Biochemist: The target is a bacterial YCII-related domain-containing protein.

Target sequence: MLYVLHAYDFTDEQALDRRLAARPHHFEGARQLKANGHFVMGGALLSPEGTMIGSMMVVDFEHEQALRQWLDAEPYVTGQVWEKIDIKPFRQADI

Starting minibinder: GLDPELEEEVEDVVRMIQNGASERERLKKIYYIIQEARRRGQLDELFYFLRKVFEENGIPEELVREFEDLAFDF

The predicted pose of the binder on its target:
Amino acid sequence: MLYVLHAYDFTDEQALDRRLAARPHHFEGARQLKANGHFVMGGALLSPEGTMIGSMMVVDFEHEQALRQWLDAEPYVTGQVWEKIDIKPFRQADI
Amino acid sequence: GLDPELEEEVEDVVRMIQNGASERERLKKIYYIIQEARRRGQLDELFYFLRKVFEENGIPEELVREFEDLAFDF
């Protein structure tokens, strides 16, 4: 099952410090997701002014429980980088 | 080209590196520069200028790659 995740960063003065501290682990985790066939795509969510405000990921997990186990260990979750996360089941268009 | 204000900010990063600024300090500075260059539509000009200036000052290629990787943060 595909899931689309929209994650929005904390905006306090220390939020960037937390993101930079967690970033190496976040990218290593994303590489492991890709190697295991769980990562479909991802990118930055931007404000209209072009400032990064969060992240988008499309991931493939067998069921929601597996997704939640991964997400609970996500470095941007444990490191308090992402404040709010919206998750929806997702179907990719065929065009 | 890159706006003179952003050129000056890149030169400041070179000085930070030469003066032994911590990884966190230089990454935060570059993160600001990248966001501002993106806002102005000058990201390609930024990395062209950054590569030129870093090479002229003998700064290692791995630092250039580190800064370019920040542009694709997610």

Structural biologist: The structures and effects on binding are all computed, so treat them as plausible estimates rather than measurements.

Biochemist: What does K28L/D69N/L70Y do to the binder?

Structural biologist: K28 in helix 2 forms a salt bridge with target D17 and touches L20, while D69 and L70 in helix 4 meet target R23. The variant scores below the starting design, which remains the parent sequence. It has no reliable placement on the target. Losing the salt bridge may contribute, but the three changes can't be separated.

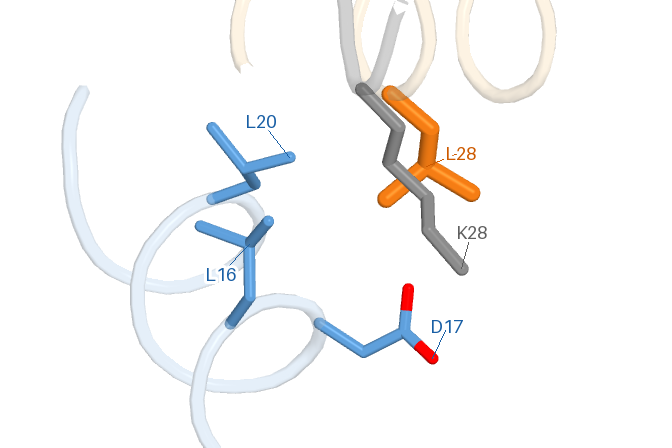
K28L near target L16, D17 and L20, with the old side chain gray, the new one orange and target residues blue. Only one of the repeated predictions is pictured each time, with dashes for its possible hydrogen bonds; the text counts only contacts that most of the models share.

Biochemist: How about Q35F/D73Y/F74N?

Structural biologist: Q35 in helix 2 grazes target T51 and M52. In the binder's tail, D73 pairs with target R19 and R23 and hydrogen-bonds to Y76, while F74 nestles among target F27, F39, G42, G43 and M57. The calculation strongly disfavors this variant and leaves its position uncertain. Removing both a charged anchor and a hydrophobic one could explain that.

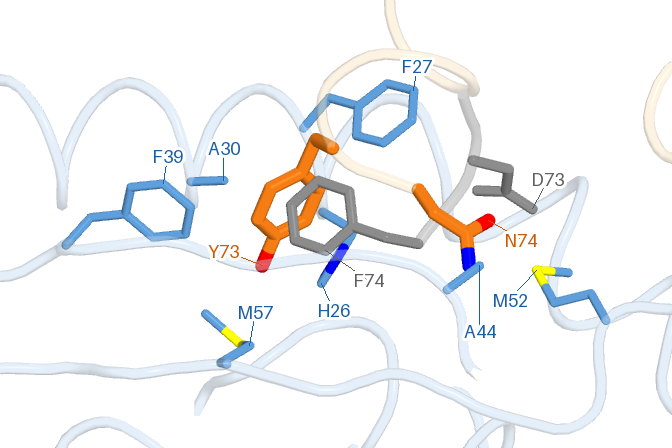
F74N and D73Y with target H26, F27, F39, M52 and M57.

Biochemist: And E9K/R24I/L70I?

Structural biologist: E9 in helix 1 has no lasting target contact, R24 in helix 2 brushes target D17, and L70 rests on target R23. This scores above the parent sequence and replaces it. I24 lies against target D17, I70 reaches both L20 and R23, and binder D69 takes over the R23 salt bridge from D73. Closer packing may be responsible, though no single change can take the credit.

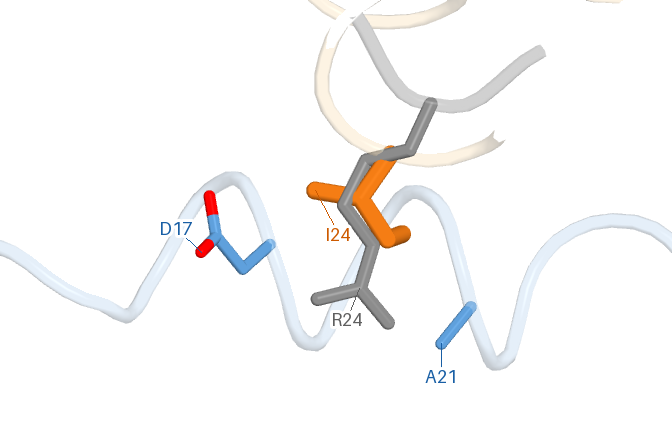
R24I beside target D17 and A21.

Biochemist: What happens with D73G alone?

Structural biologist: D73 now lies against target R19, R23 and M52, with a salt bridge to R19 and a hydrogen bond to Y76. The change is predicted to be harmful. Glycine only skims target F27, A44 and M52, and binder I70 and F74 lose target L20 and F27, respectively. The aspartate probably holds the tail in place, which flexible glycine would do poorly.

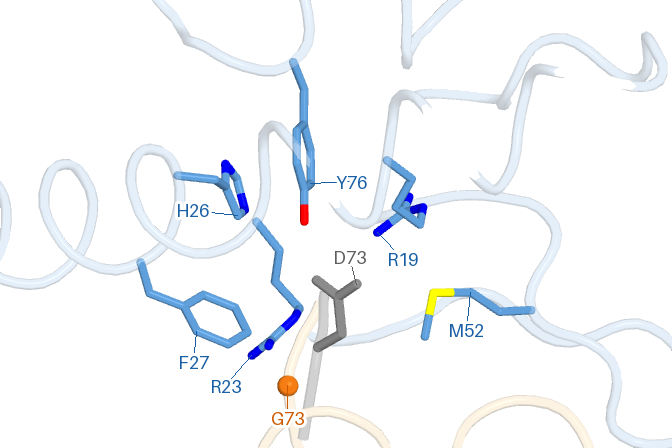
D73G among target R19, R23, M52 and Y76.

Biochemist: How does I24Y/L27F/D73Y fare?

Structural biologist: I24 and L27 in helix 2 touch target D17 and L20, respectively, and D73 holds target R19 and Y76. The variant scores far below the parent sequence, and no dependable arrangement emerges. The three aromatic rings may crowd the interface, and the aspartate's charge is gone too.

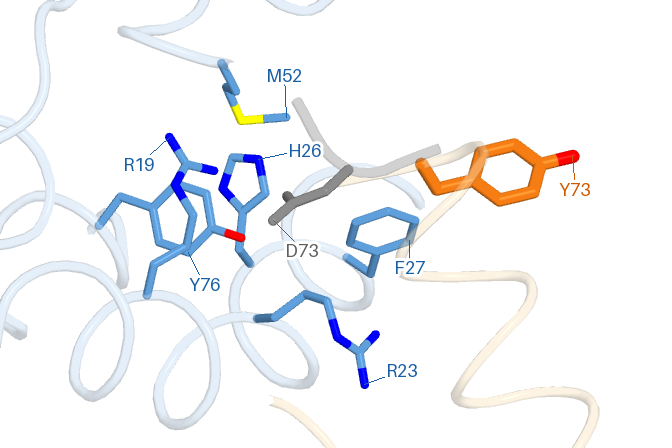
D73Y, with the variant laid onto the earlier design's pose, near target R19, R23, M52 and Y76.

Biochemist: What about just L27I?

Structural biologist: L27 leans on target L20. The change is predicted to be very harmful. Isoleucine still touches L20, but binder I70 loses that residue, and D73 packs less against target R19. Branching nearer the backbone might shift the neighboring helices, although these modest differences don't fully explain so large a drop.

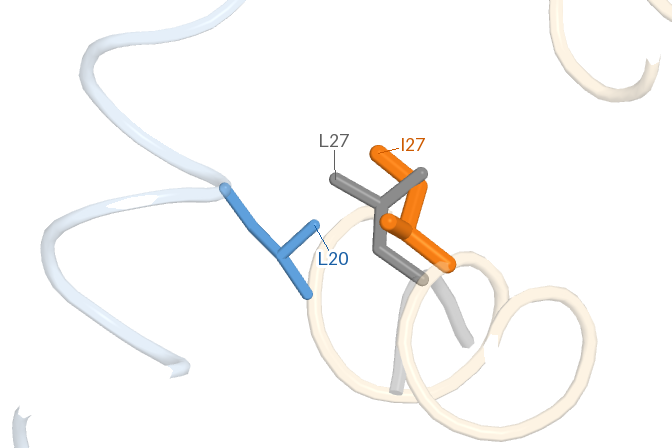
L27I next to target L20.

Biochemist: And Y32K?

Structural biologist: Y32 in helix 2 lies against target L16. The calculation disfavors lysine here. It hardly reaches L16, and elsewhere binder D69 loses its salt bridge to target R23 while I70 and D73 lose some packing. An aromatic ring probably covers that leucine better than a flexible, charged chain does.

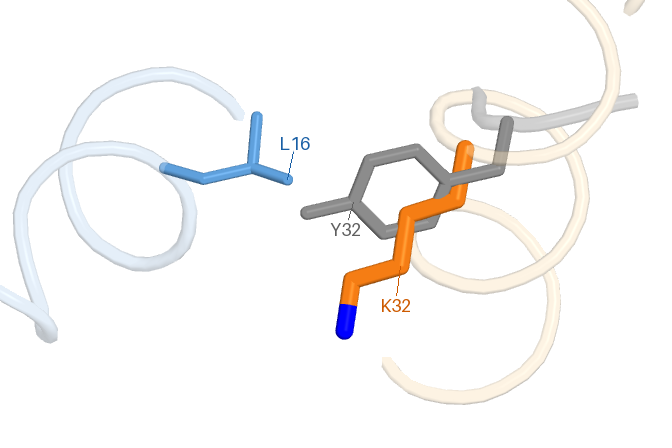
Y32K beside target L16.

Biochemist: What comes of Y31M/Q35E/F74I?

Structural biologist: Y31 in helix 2 also covers target L16, Q35 brushes target T51, and F74 fills the target pocket lined by H26, F27, A30, F39 and M57. This scores far below the parent sequence, with no trustworthy placement. Losing two aromatic rings is a plausible cause, though glutamate could also contribute.

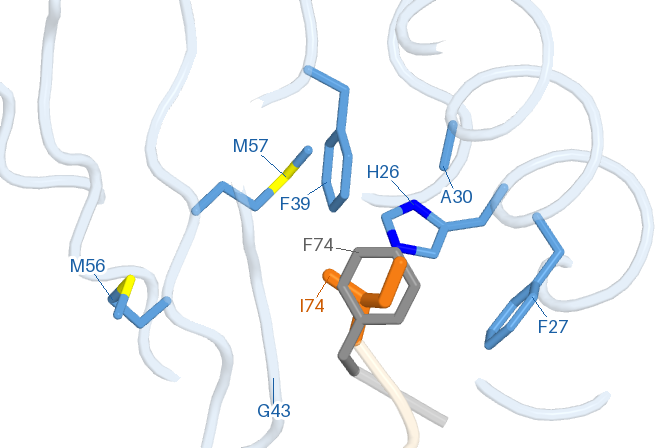
F74I with target H26, F27, A30, F39 and M57.

Biochemist: How about E66R/I70V/F74W?

Structural biologist: E66 in helix 4 grazes target R23, I70 spans target L20 and R23, and F74 occupies the pocket. Together the changes are predicted to be harmful. Tryptophan keeps most pocket contacts, but R66 has no stable partner and V70 only just reaches target R23. The shorter valine may cost packing, or the larger ring may fit less comfortably.

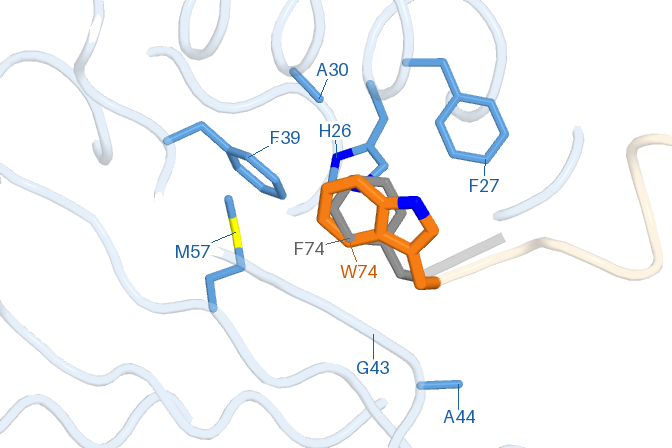
F74W among target H26, F27, F39, A44 and M57.

Biochemist: What does D73Y do by itself?

Structural biologist: The aspartate supplies the links to target R19 and Y76. Tyrosine is strongly disfavored by the calculation, and the binder's position becomes uncertain. Taken with the glycine result, this suggests that the site needs a compact, negatively charged side chain beside the target's arginines.

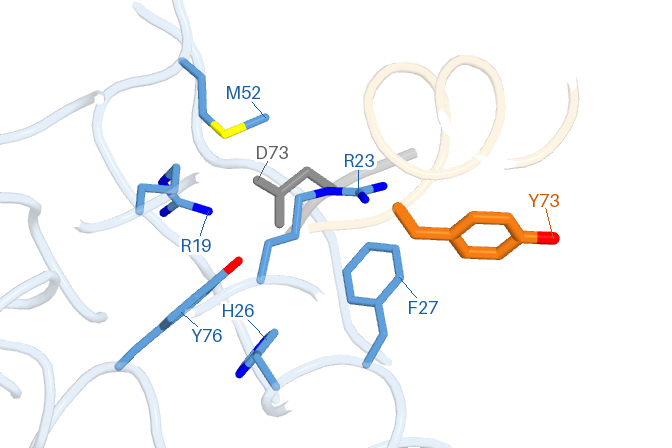
D73Y near target R19, R23, M52 and Y76.

Biochemist: And Y31I?

Structural biologist: Y31 rests on target L16. Isoleucine scores far below the parent sequence and gives no reliable complex to inspect. Hydrophobicity alone seems insufficient here, so tyrosine's reach, flat ring or hydroxyl may matter.

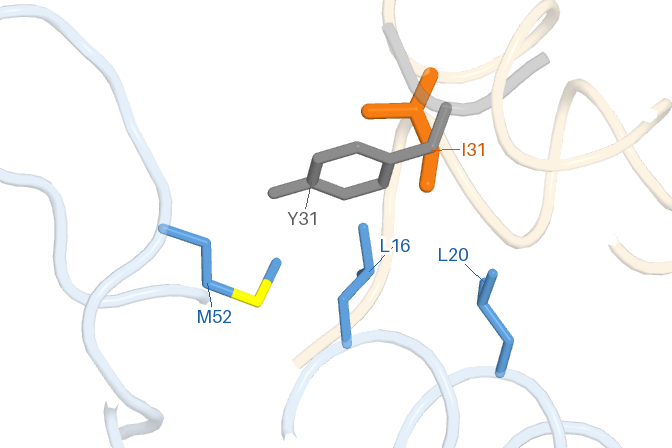
Y31I with target L16, L20 and M52.

Biochemist: What about Q35A?

Structural biologist: Q35 makes only glancing contact with target T51. Alanine is predicted to be helpful and joins the parent sequence. It sits against G50 and T51 in a target loop. Binder Y31 and Y32 now reach T51 too, and Y31 hydrogen-bonds to the backbone of target M52, although I70 loses target R23. A small, helix-friendly side chain probably lets helix 2 settle closer to the loop.

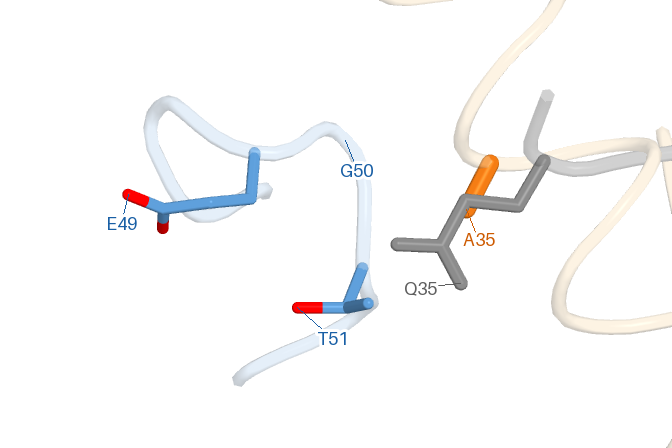
Q35A beside target E49, G50 and T51.

Biochemist: How does E5K/R40L/E62H fare?

Structural biologist: These positions lie in helices 1, 2 and 4, and none consistently touches the target. The calculation favors the variant, so all three changes carry forward. The new residues make no steady contact either, but binder R38 now meets target G50 and hydrogen-bonds to its backbone, while Y32 loses target T51. The effect may be indirect, through charge or helix positioning; the contacts don't settle it.

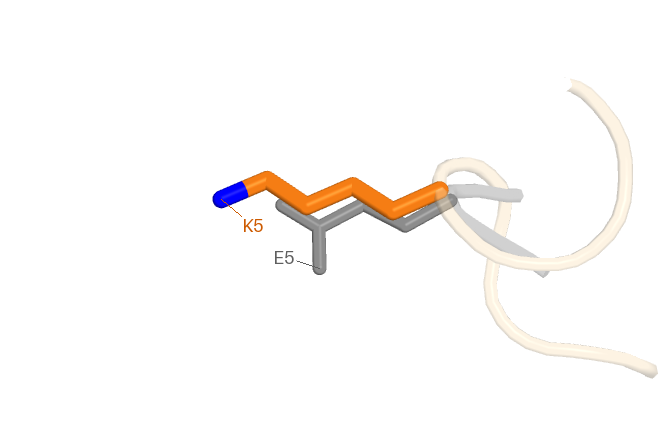
E5K, with no target residue close enough to be drawn.

Biochemist: And A35G/R39W/D69E?

Structural biologist: A35 fits against target G50 and T51, R39 in helix 2 touches target E49, and D69 pairs with target R23. This scores far below the parent sequence. W39 lies on target P48 and E49, and E69 keeps the salt bridge, but G35 only skims the loop and I70 loses target L20. Glycine may remove useful packing and loosen the helix, while tryptophan removes a positive charge near E49.

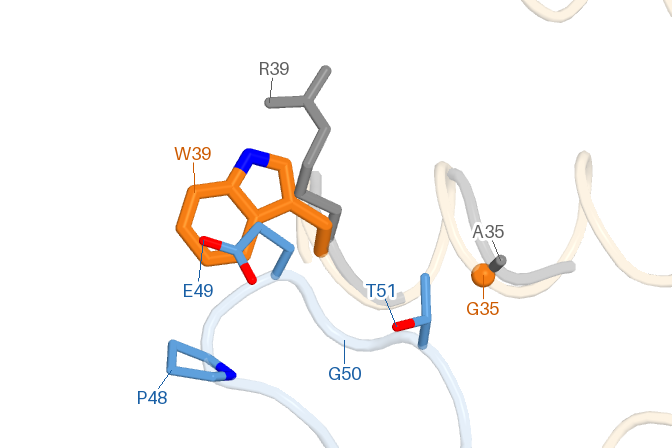
A35G and R39W with target P48, E49, G50 and T51.

Biochemist: What happens with I24L/A35S/F74I?

Structural biologist: I24 touches target D17 and L20, A35 meets the loop, and F74 fills the pocket. The combination is predicted to be very harmful. L24 keeps the same partners, and S35 hydrogen-bonds to the backbone of target G50. I74 still reaches target F39, G42 and M57 but no longer packs against H26, F27, A30 or G43. An underfilled pocket is a likely cause, despite new hydrogen bonds from the tail's backbone.

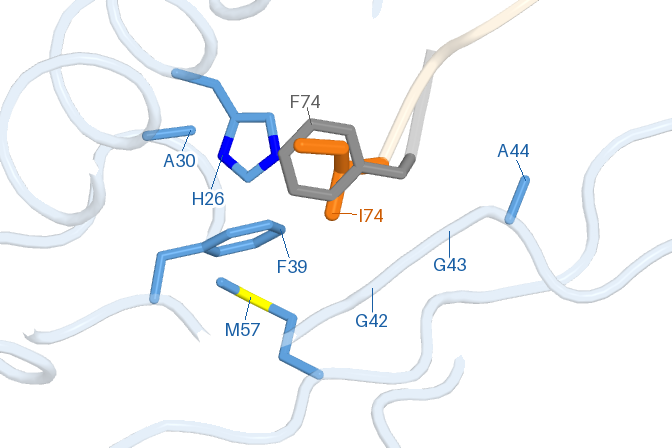
F74I among target H26, A30, F39, G42 and M57.

Biochemist: How about K28E/R39K/F74A?

Structural biologist: K28 pairs with target D17, R39 lies along target E49, and F74 sits in the pocket. The calculation strongly disfavors this variant and cannot place it with confidence. Glutamate could repel D17, and alanine would leave the pocket mostly empty, but their shares are unknown.

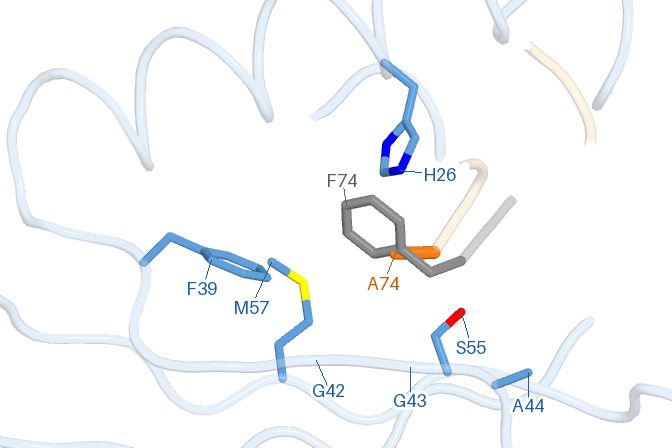
F74A with target H26, F39, G42, G43 and M57.

Biochemist: And L27R/I70D/F74V?

Structural biologist: L27 and I70 both touch target L20, with F74 in the pocket. The variant scores far below the parent sequence. R27 keeps contact with target L20 and hydrogen-bonds to its backbone, and D70 pairs with target R23 as binder D69 lets go. V74 packs against only target F39, G42 and M57. The new polar contacts apparently cannot make up for lost hydrophobic packing.

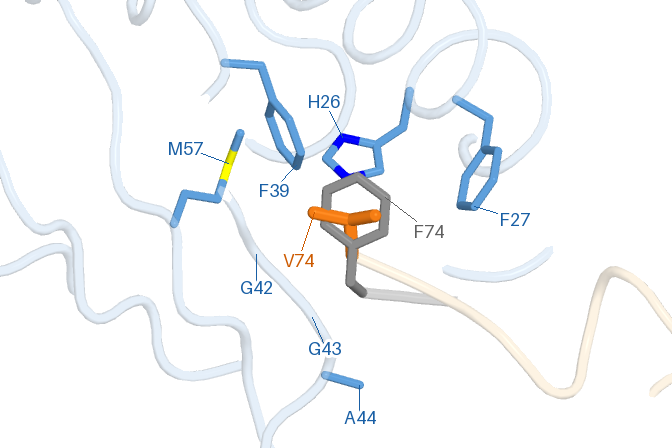
F74V near target H26, F27, F39, G42 and M57.

Biochemist: Which design comes out best overall?

Structural biologist: The one combining E9K/R24I/L70I, Q35A and E5K/R40L/E62H. It scores far above the start, and its interface is confidently predicted.

Final sequence: GLDPKLEEKVEDVVRMIQNGASEIERLKKIYYIIAEARRLGQLDELFYFLRKVFEENGIPEHLVREFEDIAFDF

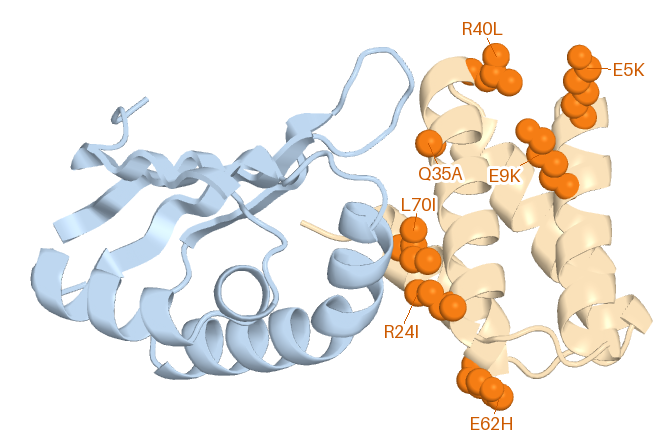
The whole final complex, with the target pale blue, the binder pale orange and side chains that differ from the start as orange spheres.

Biochemist: So what does this target want from a binder?

Structural biologist: The predictions favor two anchors in the binder's tail. Aspartate at 73 engages target R19 and Y76, and phenylalanine at 74 fills the pocket around target H26, F27, F39 and M57. The case for F74 is less direct, because every replacement comes with other changes.

Along helix 2, they favor leucine at 27 against target L20, tyrosines at 31 and 32 over target L16, and a small alanine at 35 against target G50 and T51. Single changes support each of these. Combined changes suggest keeping hydrophobic I24 and I70 near target L20, along with complementary charges: binder K28 by target D17, R39 by target E49, and D69 by target R23.

The predictions argue against losing the charge at 73, shrinking the ring at 74, giving up either tyrosine, or even swapping leucine for isoleucine at 27. Added hydrogen bonds appear to be a poor trade for a snug hydrophobic fit.